# Mutating a helical minibinder against a thioredoxin domain-containing protein

A phenylalanine on a surface loop, flanked by a serine and a histidine, was the most distinctive residue of the site studied here. The target, a thioredoxin domain-containing protein, also offered a second phenylalanine on a helix and a loop rich in small residues. The binder, a 70-residue minibinder, met this surface with its first two helices.

Target sequence: MEALLDDDEFEGNADAPITIVEFSDFECPFCGRFYTDTLGQLREKYVETGKVKIIFRDFPLSFHPEATPAAEASECAADQGKFWEFHDLIFENQTTMSAASYKQWAADLGLDTEQFNSCVDDGTHAAEVRADFAAGQAAGVSGTPTFFINGQKVVGAQPFSVFEQIIEAELAE

Starting binder sequence: NEEREREKRIKYEQLKNYLKDNLAVLLKVGTKKEILDLFAYVKRSAIEAGIDTEEFEEKERKVMEEIDKQ

Computed backbone of the complex, before any changes:
Amino acid sequence: MEALLDDDEFEGNADAPITIVEFSDFECPFCGRFYTDTLGQLREKYVETGKVKIIFRDFPLSFHPEATPAAEASECAADQGKFWEFHDLIFENQTTMSAASYKQWAADLGLDTEQFNSCVDDGTHAAEVRADFAAGQAAGVSGTPTFFINGQKVVGAQPFSVFEQIIEAELAE
Amino acid sequence: NEEREREKRIKYEQLKNYLKDNLAVLLKVGTKKEILDLFAYVKRSAIEAGIDTEEFEEKERKVMEEIDKQ
Repeated sequence: MEALLDDDEFEGNADAPITIVEFSDFECPFCGRFYTDTLGQLREKYVETGKVKIIFRDFPLSFHPEATPAAEASECAADQGKFWEFHDLIFENQTTMSAASYKQWAADLGLDTEQFNSCVDDGTHAAEVRADFAAGQAAGVSGTPTFFINGQKVVGAQPFSVFEQIIEAELAE
Repeated sequence: NEEREREKRIKYEQLKNYLKDNLAVLLKVGTKKEILDLFAYVKRSAIEAGIDTEEFEEKERKVMEEIDKQ
């Protein structure tokens, strides 16, 4: 559990009783399915109510050529406090992922584009992305998306009801 | 070369796991079309990586035969 809780960007209340760690790949269609079908419901019912915080950890798959660049770009946005806004833009626009797009999306979010572009071009967060991937492998992650809900592993883009069942059981403890 | 073969092996193992995990979800809550789309995606990814698709095609055939029995 502690190895899963690197102090990367989280969404929600820091004191939330339930932590969901998502190991994800920005180019992965099933990570996109989770974003489209389930994340909004988790946000509304549990994140906004202070019961769940969500941590995103990078797990770029080798057959996805834009997964690592996108993960690095998202960390560059995180440097300027806009990780989750950038995360959402990527998943809403998976078909146009490219270095040019990431730089345009940073501009669209009002980021300091000179800082963002240098961060991306210099590979400032490459080691962090590799460390996240290694942490996922050490935790038994073999594909994306994979989640840990207070340490309970959930594999794949499961429907909201699966997350709800686990979360409600944890809240009843 | 040796490095290129290592990269292909890593991609192959990741594709196999990607198929296994996502197929398990779709068999529970997905449509037949979504299952076919998953196999098409995996096969396309394999081709782009230089990986032979026969294993994925055989898996697809067996899965679809089982679905058609139901």

Every structure and every effect on binding described here was computed, and none was measured. Each candidate was made from, and compared with, the best design up to that point, called the parent sequence. Mutations always refer to the binder.

## L26Q

In the first candidate, glutamine replaced L26, a residue of helix 1 that rested against the target's F30. Predicted binding was essentially unchanged, and the parent sequence was retained.

Q26 still touched F30 and added a hydrogen bond to the target's R33. Elsewhere, the binder's Y18 reached target L61, while its D21 and N22 formed hydrogen bonds with target S142 and the T144 backbone, respectively. These gains may have been offset by the cost of placing a polar amide against an aromatic ring.

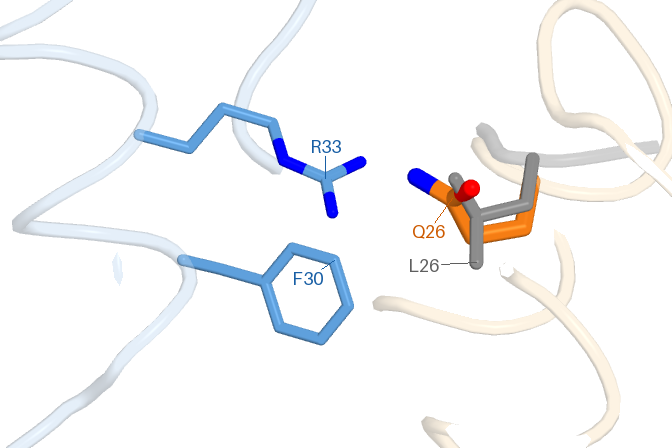
L26Q beside target F30 and R33, with the old side chain in gray, the new one in orange and target residues in blue. These views use one predicted model apiece and draw its polar contacts as dashes; a bond that most other predictions lack is treated as absent in the text.

## L15I

L15, also on helix 1, lay against the target's F63 and was exchanged for its isomer, isoleucine. Predicted binding became stronger, and this candidate became the parent sequence.

I15 kept the F63 contact. The binder's Y18 gained a hydrogen bond to the backbone of target F30, while its Q14 lost one to the side chain of target S62. Branching closer to the backbone may have fitted the ring better, although the contacts did not clearly explain the gain.

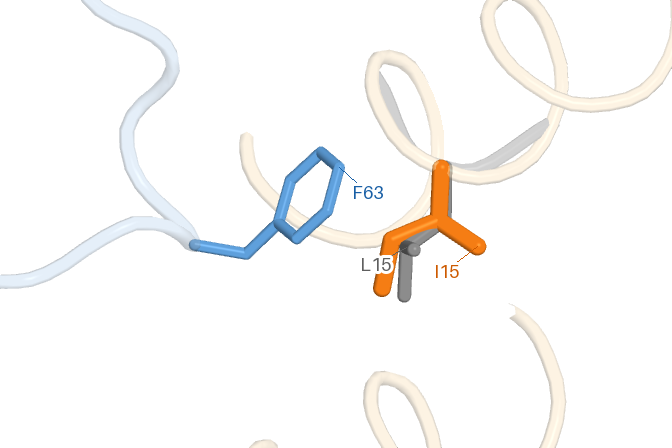
L15I next to target F63.

## N17G and Y41E

This candidate altered N17 on helix 1, which touched target S142, and Y41 on helix 2, which lay against target P29 and hydrogen-bonded to target H64. Together, the mutations strengthened predicted binding, and both were carried forward.

G17 only grazed S142, whereas E41 preserved the contacts of the tyrosine. The binder's Y18 now reached target L61 and H64 but lost its bond to the F30 backbone. Binder Q14 regained its bond to the S62 side chain while packing less against it, and binder K11 left F63. A carboxylate is a plausible partner for histidine, and smaller side chains may have let the helices settle, but neither mutation could be credited separately.

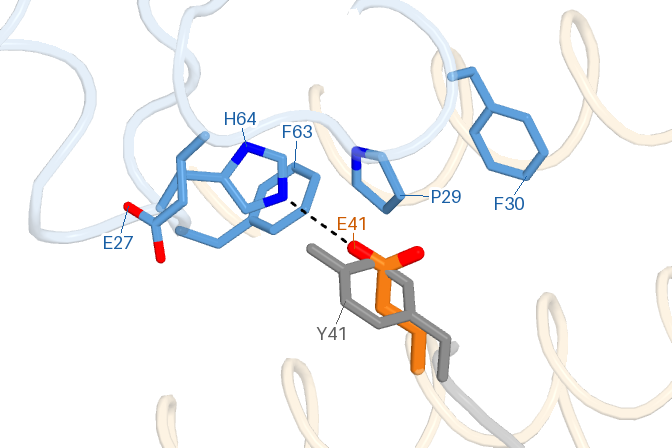
Y41E among target E27, P29, F30, F63 and H64.

## V25S, E34D and M64I

V25 on helix 1 touched target G156, and E34 on helix 2 formed a salt bridge with target R33. The binder's M64, on helix 3, had no persistent contact with the target. With all three mutated, predicted binding was again stronger, and the candidate took over as the parent sequence.

S25 traded the G156 contact for a hydrogen bond to target Q158, D34 maintained the salt bridge, and I64 remained off the interface. The binder's K11 returned to F63, and its Y18 made a backbone-to-backbone hydrogen bond with target S142. A small hydroxyl may have suited this polar edge of the site, though the gain belonged to the mutations as a set.

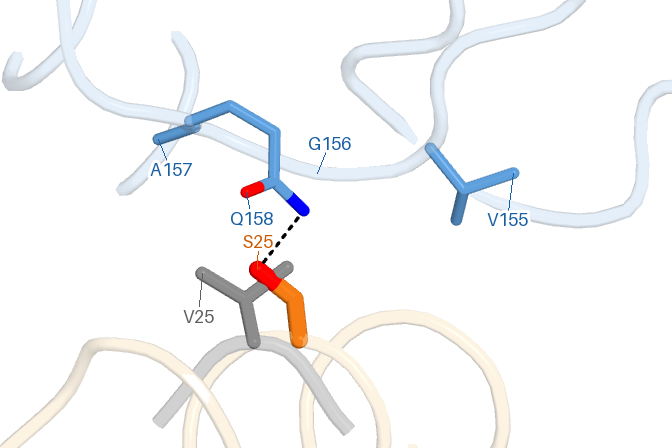
V25S alongside target V155, G156, A157 and Q158.

## L38A and E41L

Both mutations fell on helix 2, where L38 leaned on target F30 and E41 engaged target P29 and H64. Predicted binding was far weaker, and the parent sequence stood.

The candidate could not be placed reliably on the target, so no new contacts could be assigned. Alanine has little surface to offer a phenyl ring and leucine has no hydrogen-bonding side chain, so helix 2 may have lost its hold at both positions.

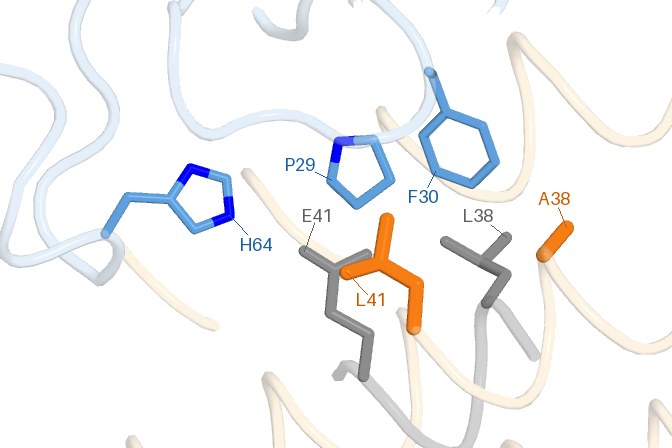
L38A and E41L with target P29, F30 and H64.

## Q14W

Q14 on helix 1 touched target L61 and F63 and hydrogen-bonded to the backbone and side chain of target S62. Substituting tryptophan weakened predicted binding greatly, and the mutation was discarded.

W14 spread across target F59, L61, F63, F133, Q137 and S142, but the bonds to S62 disappeared and the binder's K11 lost F63. The broader contact apparently could not make up for the lost polar anchoring, and the bulky indole may also have crowded the loop.

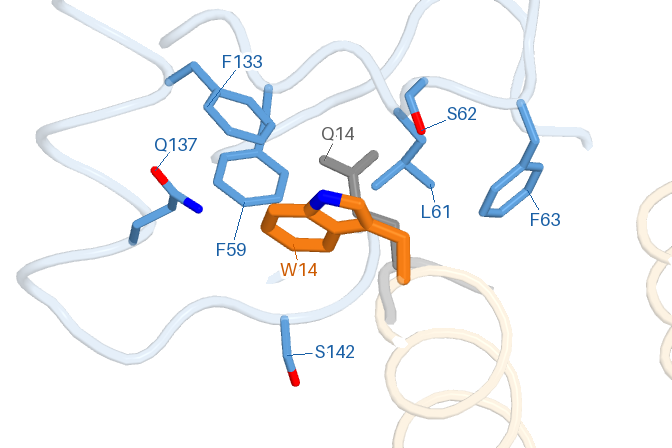
Q14W amid target F59, L61, S62, F63, F133, Q137 and S142.

## L26H

Histidine was next placed at position 26, where leucine still bordered target F30. The result was weaker predicted binding, so leucine stayed.

H26 touched F30 but, unlike the earlier glutamine, made no bond to target R33. It may therefore have paid the cost of a polar group beside the ring without any compensation.

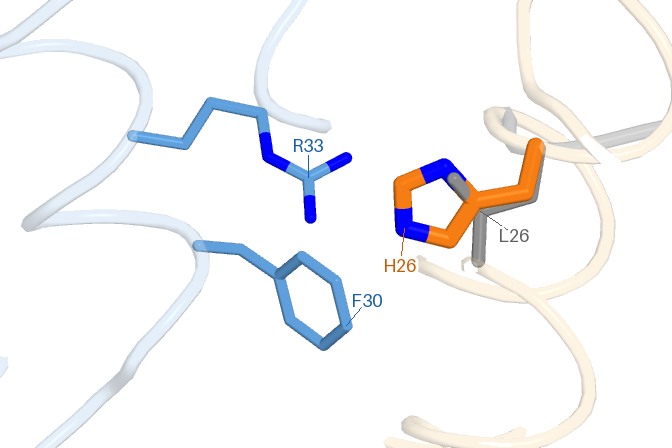
L26H near target F30 and R33.

## Q14E

Glutamate was substituted for Q14, the hydrogen-bonding partner of target S62 and a neighbor of target L61 and F63. Predicted binding stayed about level, and the parent sequence was kept.

E14 reproduced the contacts of glutamine, including the bonds to S62. Set against the tryptophan result, this suggested that shape and the ability to accept hydrogen bonds mattered more here than charge.

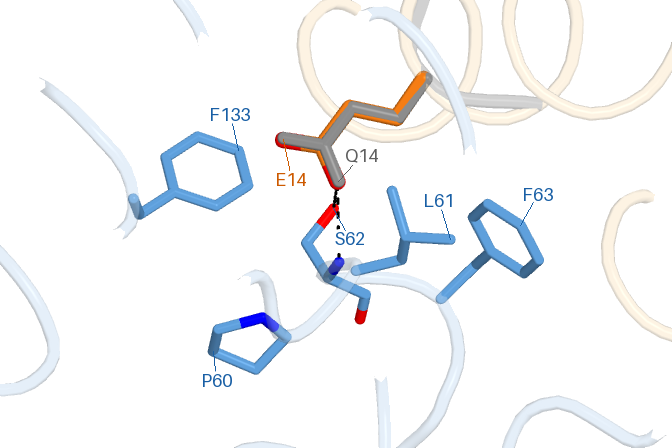
Q14E with target P60, L61, S62, F63 and F133.

## I15Q and L38Y

These mutations replaced I15, which lay against target F63, and L38, which lay against target F30. The candidate showed much weaker predicted binding and was not pursued.

Q15 still met F63, but Y38 scarcely reached F30. The binder's Y18 gained contacts with target G143 and T144, while its K11 left S62 and its Q14 lost both L61 and the bond to the S62 backbone. The binder seemed to have shifted once these aliphatic contacts were disturbed, but the share of each mutation was unresolved.

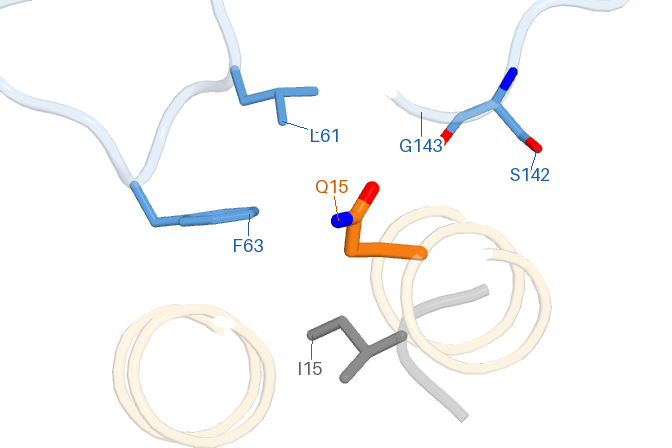
I15Q with target L61, F63, S142 and G143, the old binder superimposed on the new pose.

## K11P

K11, which lay along target S62 and F63 from helix 1, was changed to proline. Predicted binding weakened, and lysine was retained.

P11 made only glancing contact with either residue. Proline lacks the long aliphatic stem of lysine and cannot donate a helical backbone hydrogen bond, so lost reach and local distortion were both plausible causes.

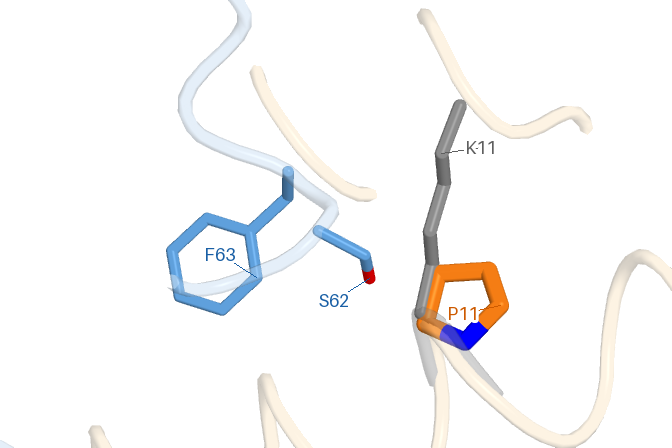
K11P beside target S62 and F63.

## Q14S, D21Y and N22L

This candidate changed three polar residues of helix 1. In the parent sequence, Q14 bonded to target S62, and D21 bonded to target S142 and the G143 backbone while touching V155. N22 touched target F30 and bonded to the T144 backbone. Predicted binding was far weaker, and none of the mutations was kept.

S14 retained F63 and the bond to the S62 side chain but lost L61 and the backbone bond. Y21 lay over target V141, S142, G143, K153 and V155 and bonded to T146, while L22 kept only F30. The binder's S25 gained V155, and its Y18 gained G143 but left C28, F30 and H64. Losing hydrogen bonds to the target backbone may have unseated the helix, although no single mutation could be blamed.

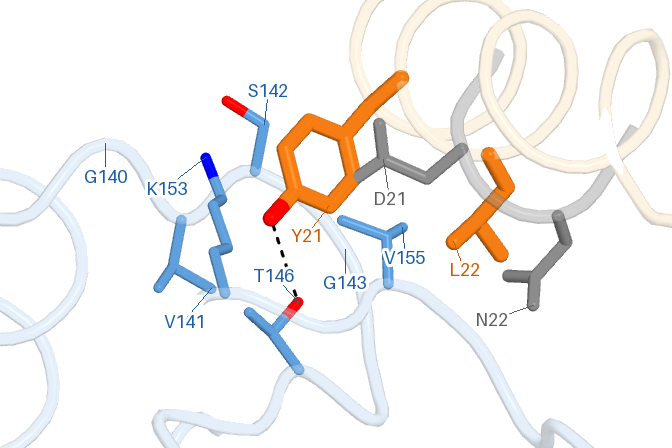
D21Y and N22L with target G140, V141, S142, G143, T146, K153 and V155.

## E41L

Here E41, which touched target P29 and bonded to target H64, became leucine with no accompanying mutation. Weaker predicted binding followed, leaving the parent sequence in place.

L41 kept P29 but lost the bond to H64, the likely reason for the decline, and the binder's K11 slipped off F63. The loss was smaller than that of L38A with E41L, implying that shortening L38 had added to the damage.

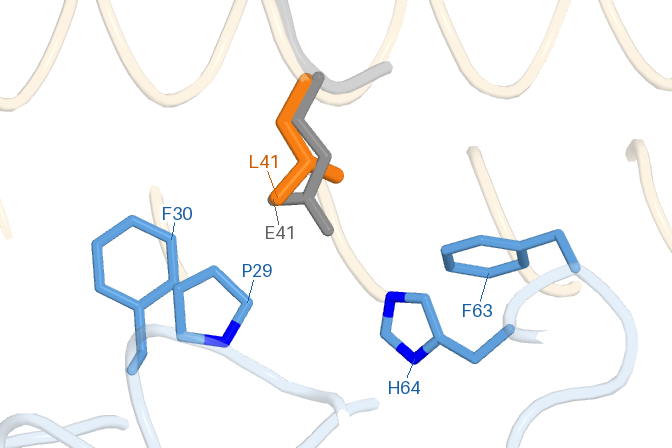
E41L with target P29, F30, F63 and H64.

## E41I

Isoleucine was then tried in place of E41, against the same target residues, P29 and H64. Predicted binding was again weaker, and glutamate was retained.

I41 touched only P29, and a new contact between binder D21 and target G143 did not compensate. Tyrosine and glutamate had both bonded to H64, whereas neither aliphatic residue could, which pointed to that bond as the important feature.

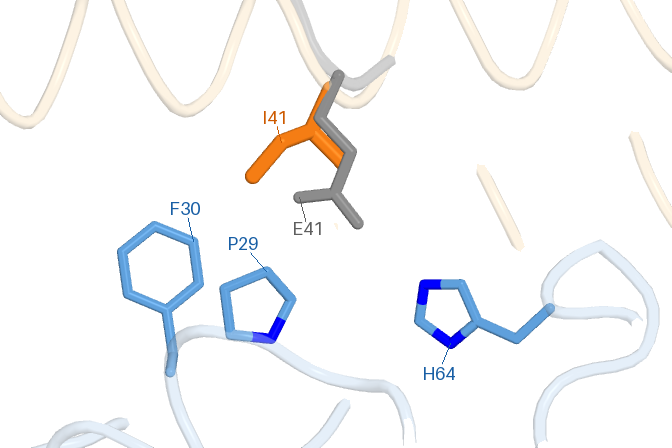
E41I near target P29, F30 and H64.

## Q14R, I15F and E41D

These mutations affected the partners of one target loop: Q14 at S62, I15 at F63 and E41 at H64. In combination they made predicted binding far weaker, and the candidate was set aside.

No dependable binding mode emerged. Arginine and phenylalanine may have crowded the loop, and aspartate may have been too short to reach H64, but these possibilities could not be separated.

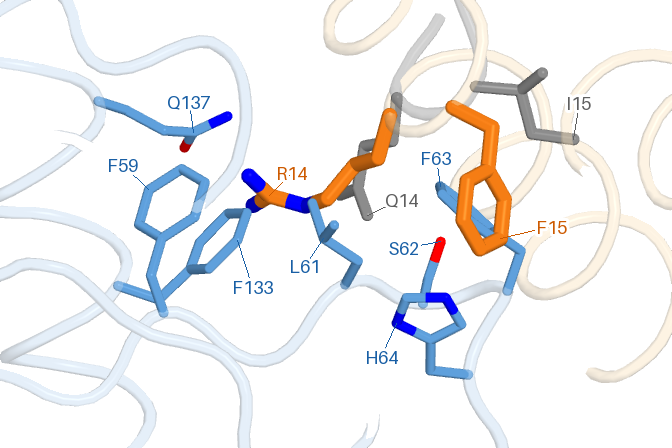
Q14R and I15F with target F59, L61, S62, F63, H64, F133 and Q137, the variant superimposed on the earlier design's pose.

## K11R and L38I

Conservative substitutions were made at K11, beside target S62 and F63, and at L38, beside target F30. Predicted binding weakened sharply, so the parent sequence remained.

R11 merely brushed its partners, I38 still touched F30, and the binder's Y18 lost its backbone bond to target S142. As with proline, lost packing at position 11 may have contributed, as may a change of shape at position 38. The contacts did not fully explain so large an effect.

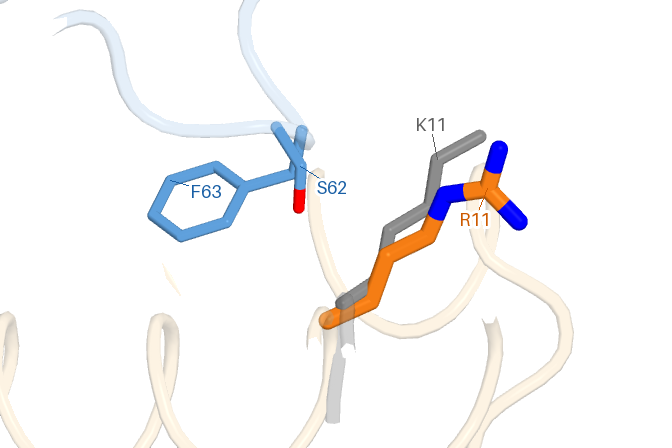
K11R next to target S62 and F63.

## The resulting design

The best design was the fourth candidate, which carried L15I, N17G, V25S, E34D, Y41E and M64I. Its predicted binding was far stronger than that of the starting design, and its interface was modelled with confidence.

Final binder sequence: NEEREREKRIKYEQIKGYLKDNLASLLKVGTKKDILDLFAEVKRSAIEAGIDTEEFEEKERKVIEEIDKQ

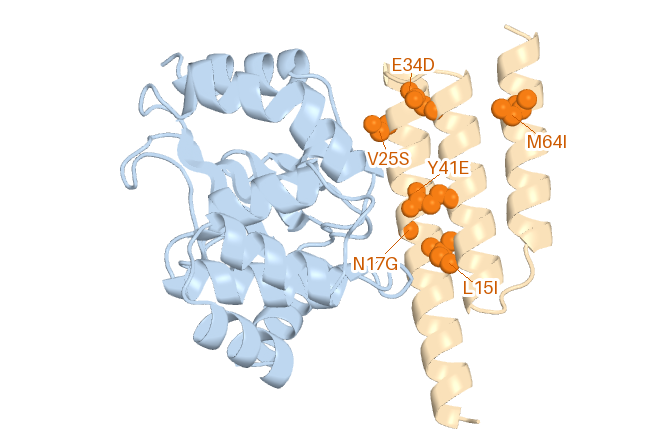
The whole final complex, with the target in pale blue, the binder in pale orange and side chains that differ from the start as orange spheres.

## What the target asked of a binder

The predictions favored aliphatic contact with both phenylalanines: binder I15 and K11 against target F63, and binder L26 and L38 against target F30. Glutamine was tolerated at position 26, where it also bonded to target R33. The binder's Y18 bridged both rings and reached target C28, L61 and H64, although it was never mutated.

Around this core, the predictions favored well-placed polar groups. Binder position 14 suited glutamine or glutamate, bonded to target S62, and position 41 suited a hydrogen-bonding partner for target H64, such as glutamate. Binder D21 and N22 held the target loop from S142 to T144, S25 bonded to target Q158, and D34 paired with target R33, though their individual contributions were not isolated.

The predictions disfavored tryptophan at position 14, proline at 11, histidine at 26, and leucine or isoleucine at 41. Every candidate that altered L38 was predicted to bind far more weakly, though each carried another mutation. Overall, they favored preserving hydrogen bonds to the target's loops over exchanging them for a larger nonpolar surface.